Biochemist: The target is L-dopachrome isomerase, a member of the MIF family, here from Patellogastropoda, the true limpets; the sequence may be only one domain. The binder is a 67-residue minibinder of three helices.
Target sequence: MVNVCAVLKTNVHEKSIQKDFLSKFSDFLVTLTGADLKNITLELYTDVTMMRAGTTAPMLNIDFVHNSPQIDQTSKYEYANKITQFICIHLHIPEDRLQQKVDDELHYINNSQTKIHRTNRTW
Starting binder: SILKKLRKEAEILKEKVKGNKKLEREVKFFQILLNIVAEYKDDDDDDDDENVRRLIFLFEQLKKLIQ

Modelled complex:
């Protein structure tokens, strides 16, 4: 069972992003990874105060976490490249201003049978 | 228009690679990206768009992969 979680943080304004971006990115990730749509979690944070290389020009950080057996130490760069092209084209971000972290340690999703993943107590 | 030419050529490549699942996926990925650009780009628009230049580059890489 393939699970994917992606967290996107960008200084691009929400109104500059097509309303169907998340659904299209989810469908793209289904095609890319073979994950069922129900096992894809996306978080998009827009209008984030961010700077890179001394400028606030459009940029994006993405943390991509998965348990896909298709993505290993060799192939992960191919998958990252496809994700980069999709995001940069869709959000109009230069490739050199997109930073991607790809992690195959998705314990929360891999341990979906955990009865209590985190206590709900706050102090 | 460049986008109409790319769409036609991508359909030709799709038929050429039929039966090769790995190459079919590569053509499918290109077509997804092309459709994203086509949604905001009029066919009569100037071809100075950075994404149109990216699509041209990606298509040339796709042709090399298929050869």
């Amino acid at each position: 069972m393939v699970n994917v979680c992606a967290v996107l943080k960008t200084n691009v304004h929400e109104k500059s992003i097509q309303k169907d971006f998340l659904s299209k990115f989810s469908d793209f990730l289904v095609t890319l990874t073979g994950a069922d749509l129900k096992n894809i979690t996306l978080e998009l944070y827009t209008d984030v105060t961010m700077m890179r290389a001394g400028t606030t020009a459009p940029m994006l950080n993405i943390d991509f976490v998965h348990n896909s057996p298709q993505i290993d130490q060799t192939s992960k760069y191919e998958y990252a490249n496809k994700i980069t092209q999709f995001i940069c084209i869709h959000l109009h971000i230069p490739e050199d201003r997109l930073q991607q972290k790809v992690d195959d340690e998705l314990h929360y999703i891999n341990n979906s049978q955990t009865k209590i993943h985190r206590t709900n107590r706050t102090w | 228009s460049i986008l109409k030419k790319l769409r036609k050529e991508a359909e030709i490549l799709k038929e050429k690679v039929k039966g090769n699942k790995k190459l079919e996926r590569e053509v499918k990925f290109f077509q997804i990206l092309l459709n994203i650009v086509a949604e905001y780009k009029d066919d009569d628009d100037d071809d100075d768009d950075e994404n149109v230049r990216r699509l041209i580059f990606l298509f040339e890489q796709l042709k090399k992969l298929i050869q």
What does the site on the target look like?

Structural biologist: It is mostly helical. Phe28, Thr31, Leu32, Phe86, Cys88 and Ile89 offer a largely greasy surface, joined by Tyr79, Gln85, His90 and His92. Charge comes from Lys24, Lys82, Glu78 and Glu95. The binder meets it with helices 2 and 3. All of this, shapes and verdicts alike, is a prediction model's opinion and not a laboratory measurement.

Biochemist: Take Y40A first. What does Tyr40 do in the starting design?

Structural biologist: It sits on helix 2 and rests against the target's His92. The variant is predicted to diminish binding, so the starting design remains the current lead. Ala40 has no steady contact with the target, probably because its side chain is too small to replace the aromatic ring.

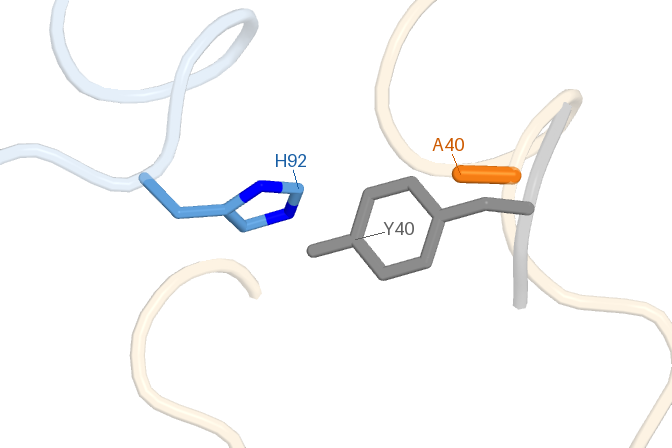
Close-up of Y40A, with the old side chain in gray, the new one in orange and the target's His92 in blue. Only one of the repeated predictions is pictured each time, with dashes for its possible hydrogen bonds; only those that persist from model to model count as bonds in the text.

Biochemist: Next is K28A, also on helix 2. What does Lys28 touch?

Structural biologist: The target's Thr31, through packing and not through a charge pair. This mutation, too, is predicted to diminish binding, and the current lead stays put. Ala28 makes no steady contact; the likely reason is that it lacks the long chain that covers Thr31.

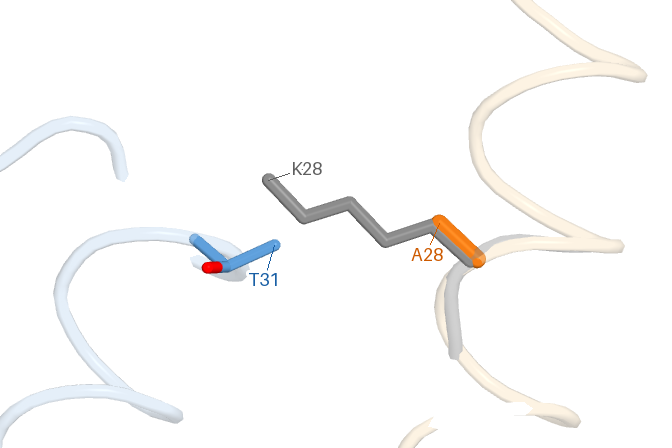
Close-up of K28A beside the target's Thr31.

Biochemist: Now a pair, F29V/F57R. Where do those two phenylalanines sit?

Structural biologist: Phe29, on helix 2, packs against the target's Phe28, Thr31, Leu32 and Lys82. Phe57, on helix 3, has no steady target contact. Together the mutations are predicted to boost binding, so both are carried forward in a new current lead. Val29 keeps only Phe28 and Lys82, while Arg57 forms a salt bridge with the target's Glu95. The binder's Arg25 also shifts, now packing on Leu32 and hydrogen-bonding to Gln70 and Tyr79. The new charge pair may help, but the two mutations are not separated here, so neither can claim the gain.

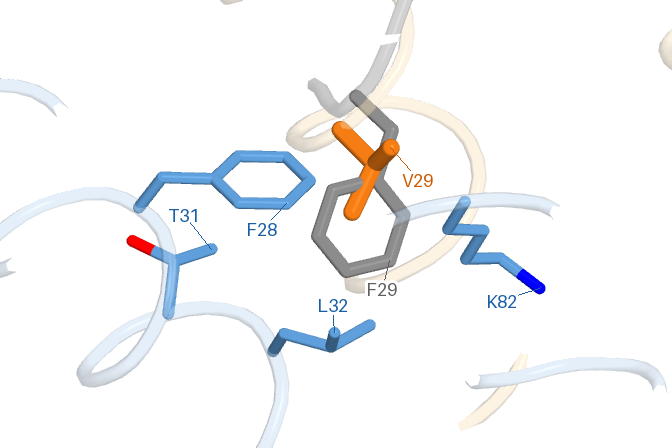
Close-up of F29V with the target's Phe28, Thr31, Leu32 and Lys82.

Biochemist: On that lead, I36A trims a helix 2 residue. What does Ile36 cover?

Structural biologist: It packs on the target's Phe86, Ile89 and His90. Shortening it is predicted to boost binding, and I36A joins F29V/F57R in the current lead. Ala36 touches only His90, yet the binder's Ile32 now reaches Phe86 and its Arg54 packs on Cys88. A smaller residue may let these neighbors settle closer.

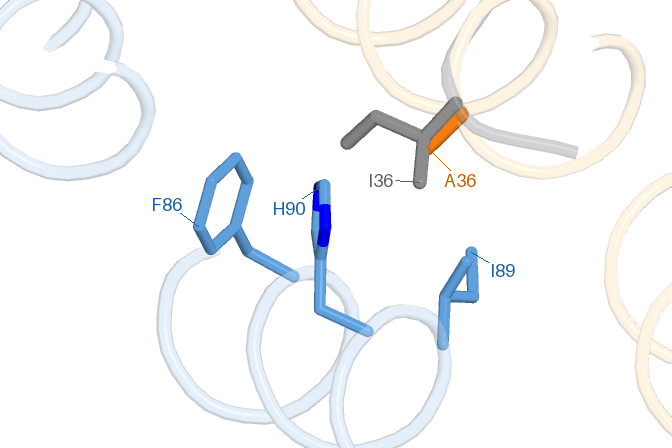
Close-up of I36A with the target's Phe86, Ile89 and His90.

Biochemist: R25E/V29F reverses the charge at 25 and restores the original Phe29. What is at stake?

Structural biologist: In the current lead, Arg25 packs on the target's Leu32 and hydrogen-bonds to its backbone and to Tyr79. Val29 packs on Phe28 and Lys82. The pair is predicted to diminish binding strongly, so it is dropped. Phe29 touches the same two residues as Val29, but Glu25 has no steady contact. Losing arginine's hydrogen bonds is a plausible cause, though the return of Phe29 could contribute.

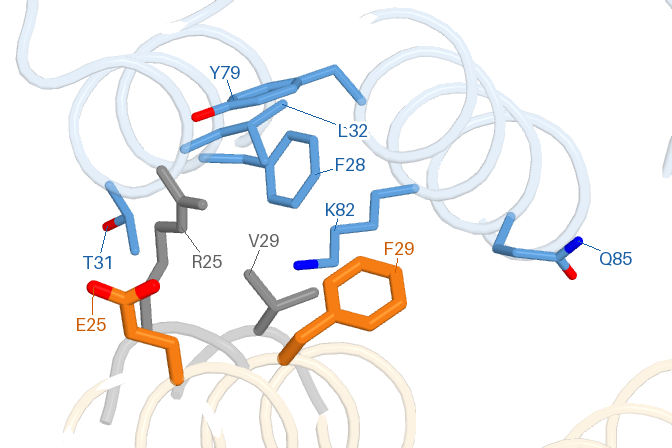
Close-up of R25E/V29F with the target's Phe28, Thr31, Leu32, Tyr79, Lys82 and Gln85.

Biochemist: D42E/D45P moves to the acidic loop between helices 2 and 3. Does either aspartate meet the target?

Structural biologist: Neither has a steady contact. Predicted binding is essentially unchanged, and the current lead is kept. Glu42 and Pro45 don't reach the target either, which fits the flat result.

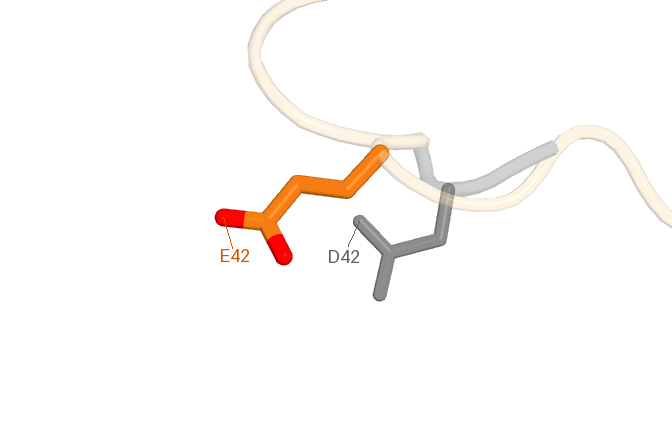
Close-up of D42E, where no target residue is close enough to be drawn.

Biochemist: What about Y40N/R54V, one mutation on each binding helix?

Structural biologist: Tyr40 packs on His92. Arg54, on helix 3, does more: it forms a salt bridge with the target's Glu95, a hydrogen bond to Gln85, and packing on Cys88 and Ile89. This variant is predicted to diminish binding greatly, leaving the current lead in place. Asn40 still touches His92, but Val54 keeps only packing on Gln85, and the binder's Asn51 loses its hydrogen bond to the backbone of Ile89. Valine has no charge to offer Glu95, a likely part of the cost, although the two mutations can't be told apart.

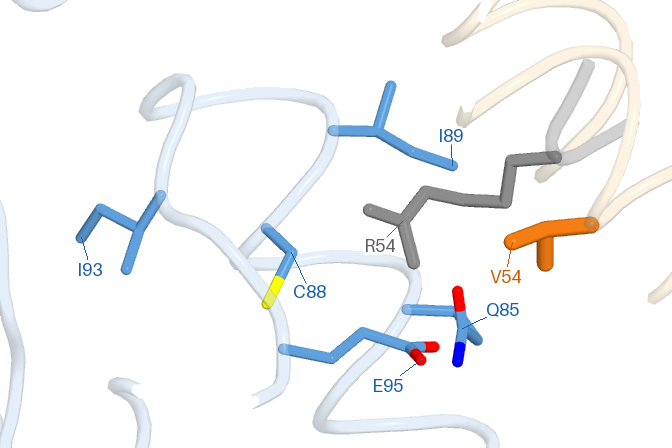
Close-up of R54V with the target's Gln85, Cys88, Ile89, Ile93 and Glu95.

Biochemist: V29W tests position 29 by itself, replacing a side chain that packs on Phe28 and Lys82. How does it do?

Structural biologist: It is predicted to diminish binding by a wide margin, and Val29 stays. Trp29 touches the same two target residues, while Arg25 gives up its packing on Leu32. The contacts alone don't account for so large a drop; tryptophan's bulk may simply be hard to fit.

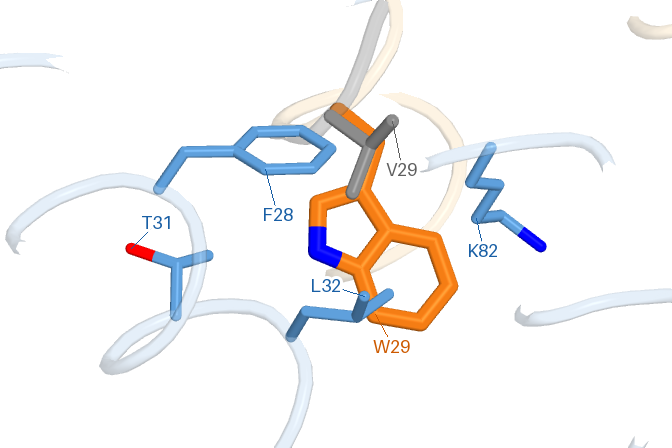
Close-up of V29W with the target's Phe28, Thr31, Leu32 and Lys82.

Biochemist: R54Y/L58E changes two helix 3 residues: Arg54, with the contacts you described, and Leu58, which packs on Gln85. And here?

Structural biologist: The pair is predicted to diminish binding, so the lead is unchanged. Tyr54 keeps only Gln85. Glu58 gains a salt bridge with the target's Lys82, but the binder's Glu26 loses its own bridge to that lysine, and Arg57 loses Glu95. One charge pair seems to be traded for others, with no net benefit.

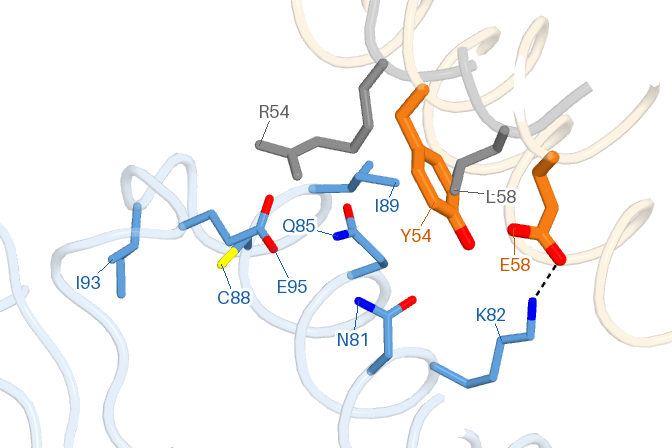
Close-up of R54Y/L58E with the target's Asn81, Lys82, Gln85, Cys88, Ile89, Ile93 and Glu95.

Biochemist: L33R/E39A puts a charge at one helix 2 position and removes one at another. What do the old residues do?

Structural biologist: Leu33 packs on the target's Gln85, Phe86 and Ile89, and Glu39 forms a salt bridge with Lys24. The double mutation is predicted to diminish binding severely and isn't kept. The model doesn't settle on a reliable placement for this variant, so its new contacts can't be read. A charged arginine facing greasy Phe86 and Ile89 is a reasonable suspect, as is the missing partner for Lys24.

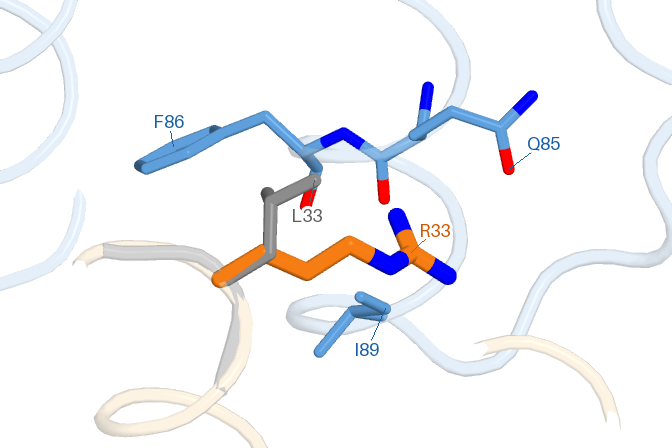
Close-up of L33R, laid onto the earlier design's pose, with the target's Gln85, Phe86 and Ile89.

Biochemist: A36V returns to position 36, where alanine touches His90. What does valine's extra size do?

Structural biologist: It is predicted to diminish binding, so Ala36 stays. Val36 reaches Ile89 as well as His90, but Arg54 no longer packs on Cys88. As with the original isoleucine, added bulk here appears to cost more than its own contacts return.

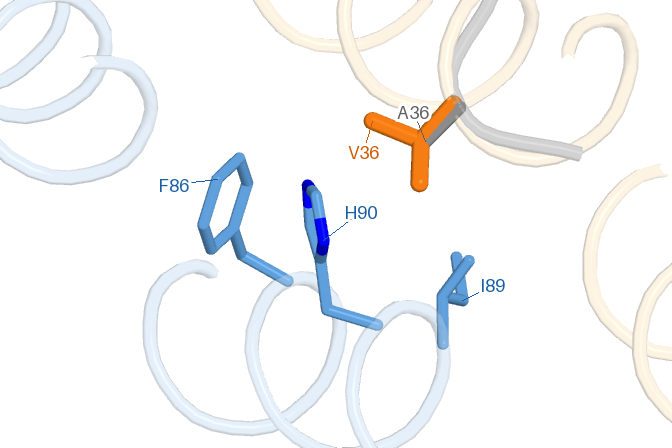
Close-up of A36V with the target's Phe86, Ile89 and His90.

Biochemist: K28A comes up again, this time on the current lead. Lys28 still packs on Thr31. Is the answer the same?

Structural biologist: No: predicted binding is now about level, and the lead keeps its lysine. Ala28 makes only slight contact with Thr31. The contacts don't explain why the loss matters less than it did in the starting design; the mutations accepted since then may have changed the balance.

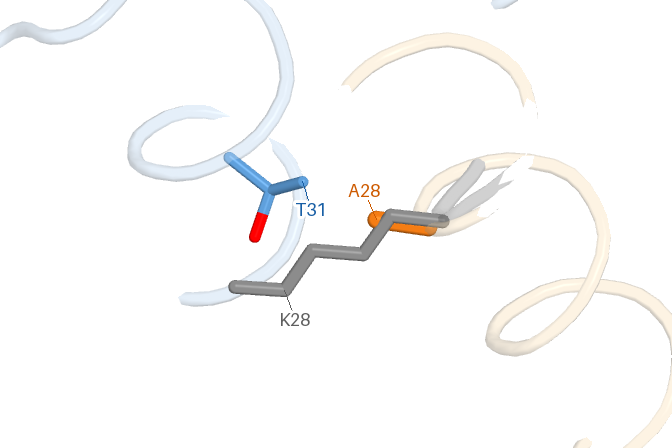
Close-up of K28A on the later lead, beside the target's Thr31.

Biochemist: K5R is on helix 1. Does Lys5 touch anything on the target?

Structural biologist: Nothing steadily, and Arg5 doesn't either. The variant is predicted to leave binding much as it was, and the lead stands. Swapping one positive charge for another away from the interface gives little reason for change.

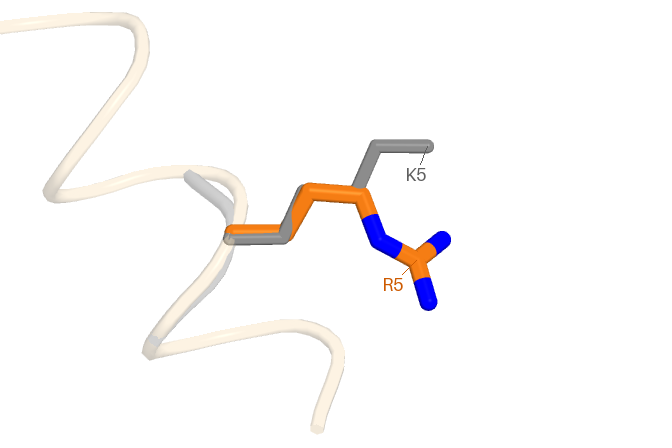
Close-up of K5R, where no target residue is close enough to be drawn.

Biochemist: K28F/L58F adds two aromatic rings, at residues that pack on Thr31 and Gln85. Does the site welcome them?

Structural biologist: The pair is predicted to diminish binding heavily, and it is set aside. Phe28 still packs on Thr31, and Phe58 moves from Gln85 to Lys82. Elsewhere Arg54 loses its hydrogen bond to Gln85 and its packing on Ile89, and Asn51 loses the backbone of Ile89. Extra greasy surface probably doesn't repay those polar losses, but which phenylalanine is responsible remains open.

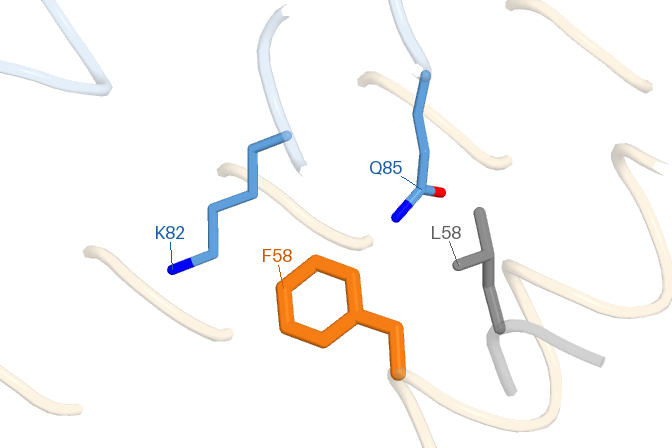
Close-up of L58F with the target's Lys82 and Gln85.

Biochemist: R25S/R54E removes both interface arginines at once. Arg25 serves Leu32 and Tyr79; Arg54 serves Gln85, Cys88, Ile89 and Glu95. What follows?

Structural biologist: It is predicted to diminish binding markedly, so both arginines remain. Ser25 manages a hydrogen bond to the backbone of Thr31. Glu54 packs on Gln85 but lies near Glu95, and Arg57 loses its salt bridge there. Like charges repel, so Glu54 is probably unfavorable, though Ser25 may share the blame.

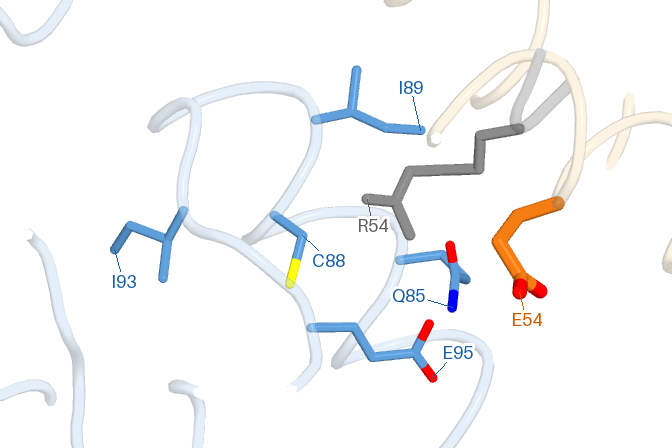
Close-up of R54E with the target's Gln85, Cys88, Ile89, Ile93 and Glu95.

Biochemist: And D47E, back in the acidic loop, where Asp47 has no steady target contact?

Structural biologist: Predicted binding barely moves, and the lead is retained. Glu47 also stays clear of the target and carries the same charge, so a neutral result is unsurprising.

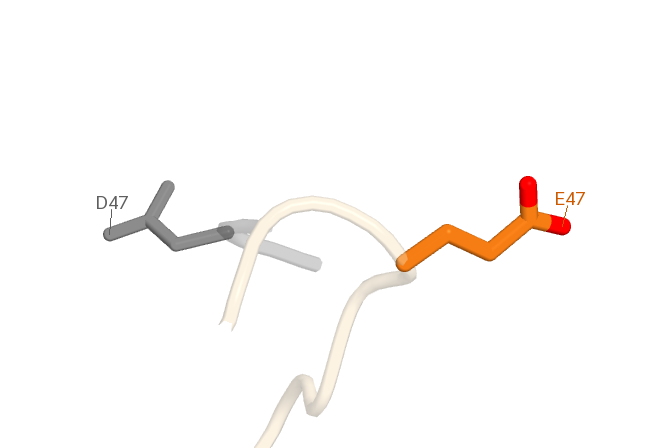
Close-up of D47E, with the old binder laid onto the new pose and no target residue close enough to be drawn.

Biochemist: Which design is the best overall, then?

Structural biologist: The one carrying F29V/F57R and I36A. It is predicted to bind far better than the starting design, with a confidently modelled interface.
Final binder: SILKKLRKEAEILKEKVKGNKKLEREVKVFQILLNAVAEYKDDDDDDDDENVRRLIRLFEQLKKLIQ

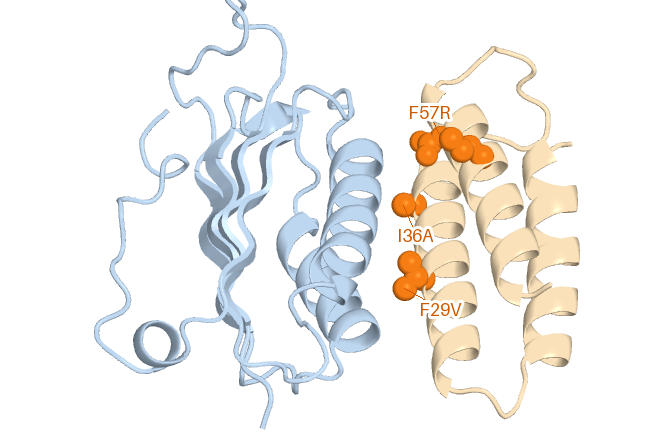
The whole final complex, with the target in pale blue, the binder in pale orange and the side chains that differ from the start as orange spheres.

Biochemist: What does this target want from a binder?

Structural biologist: The predictions favor a greasy helix 2 with limited bulk. Position 36 is the clearest case: alanine is preferred to both isoleucine and valine. At 29, valine suits Phe28 and Lys82, and tryptophan alone is costly; phenylalanine also looks less suitable, but it was only ever swapped alongside another mutation. Leu33 belongs against Phe86 and Ile89, where a charge is best avoided, with the caveat that L33R came with E39A. Tyr40 should keep its ring near His92.

Biochemist: And the polar positions?

Structural biologist: Arginine looks right at 54 and 57, facing Glu95, and at 25, reaching Leu32's backbone and Tyr79. Every replacement at 25 or 54 is predicted to hurt, though always in a pair. Avoid an acid at 54 in particular. Glu26 and Glu39 match Lys82 and Lys24, and Asn51 holds the backbone of Ile89, but none of these three is tested alone. Leu58 is best left as it is, with the same doubt about paired mutations. Lys28 is more forgiving in the final design, at least toward alanine. The tested changes at Lys5 and in the acidic loop make little difference, so effort is better spent on helices 2 and 3.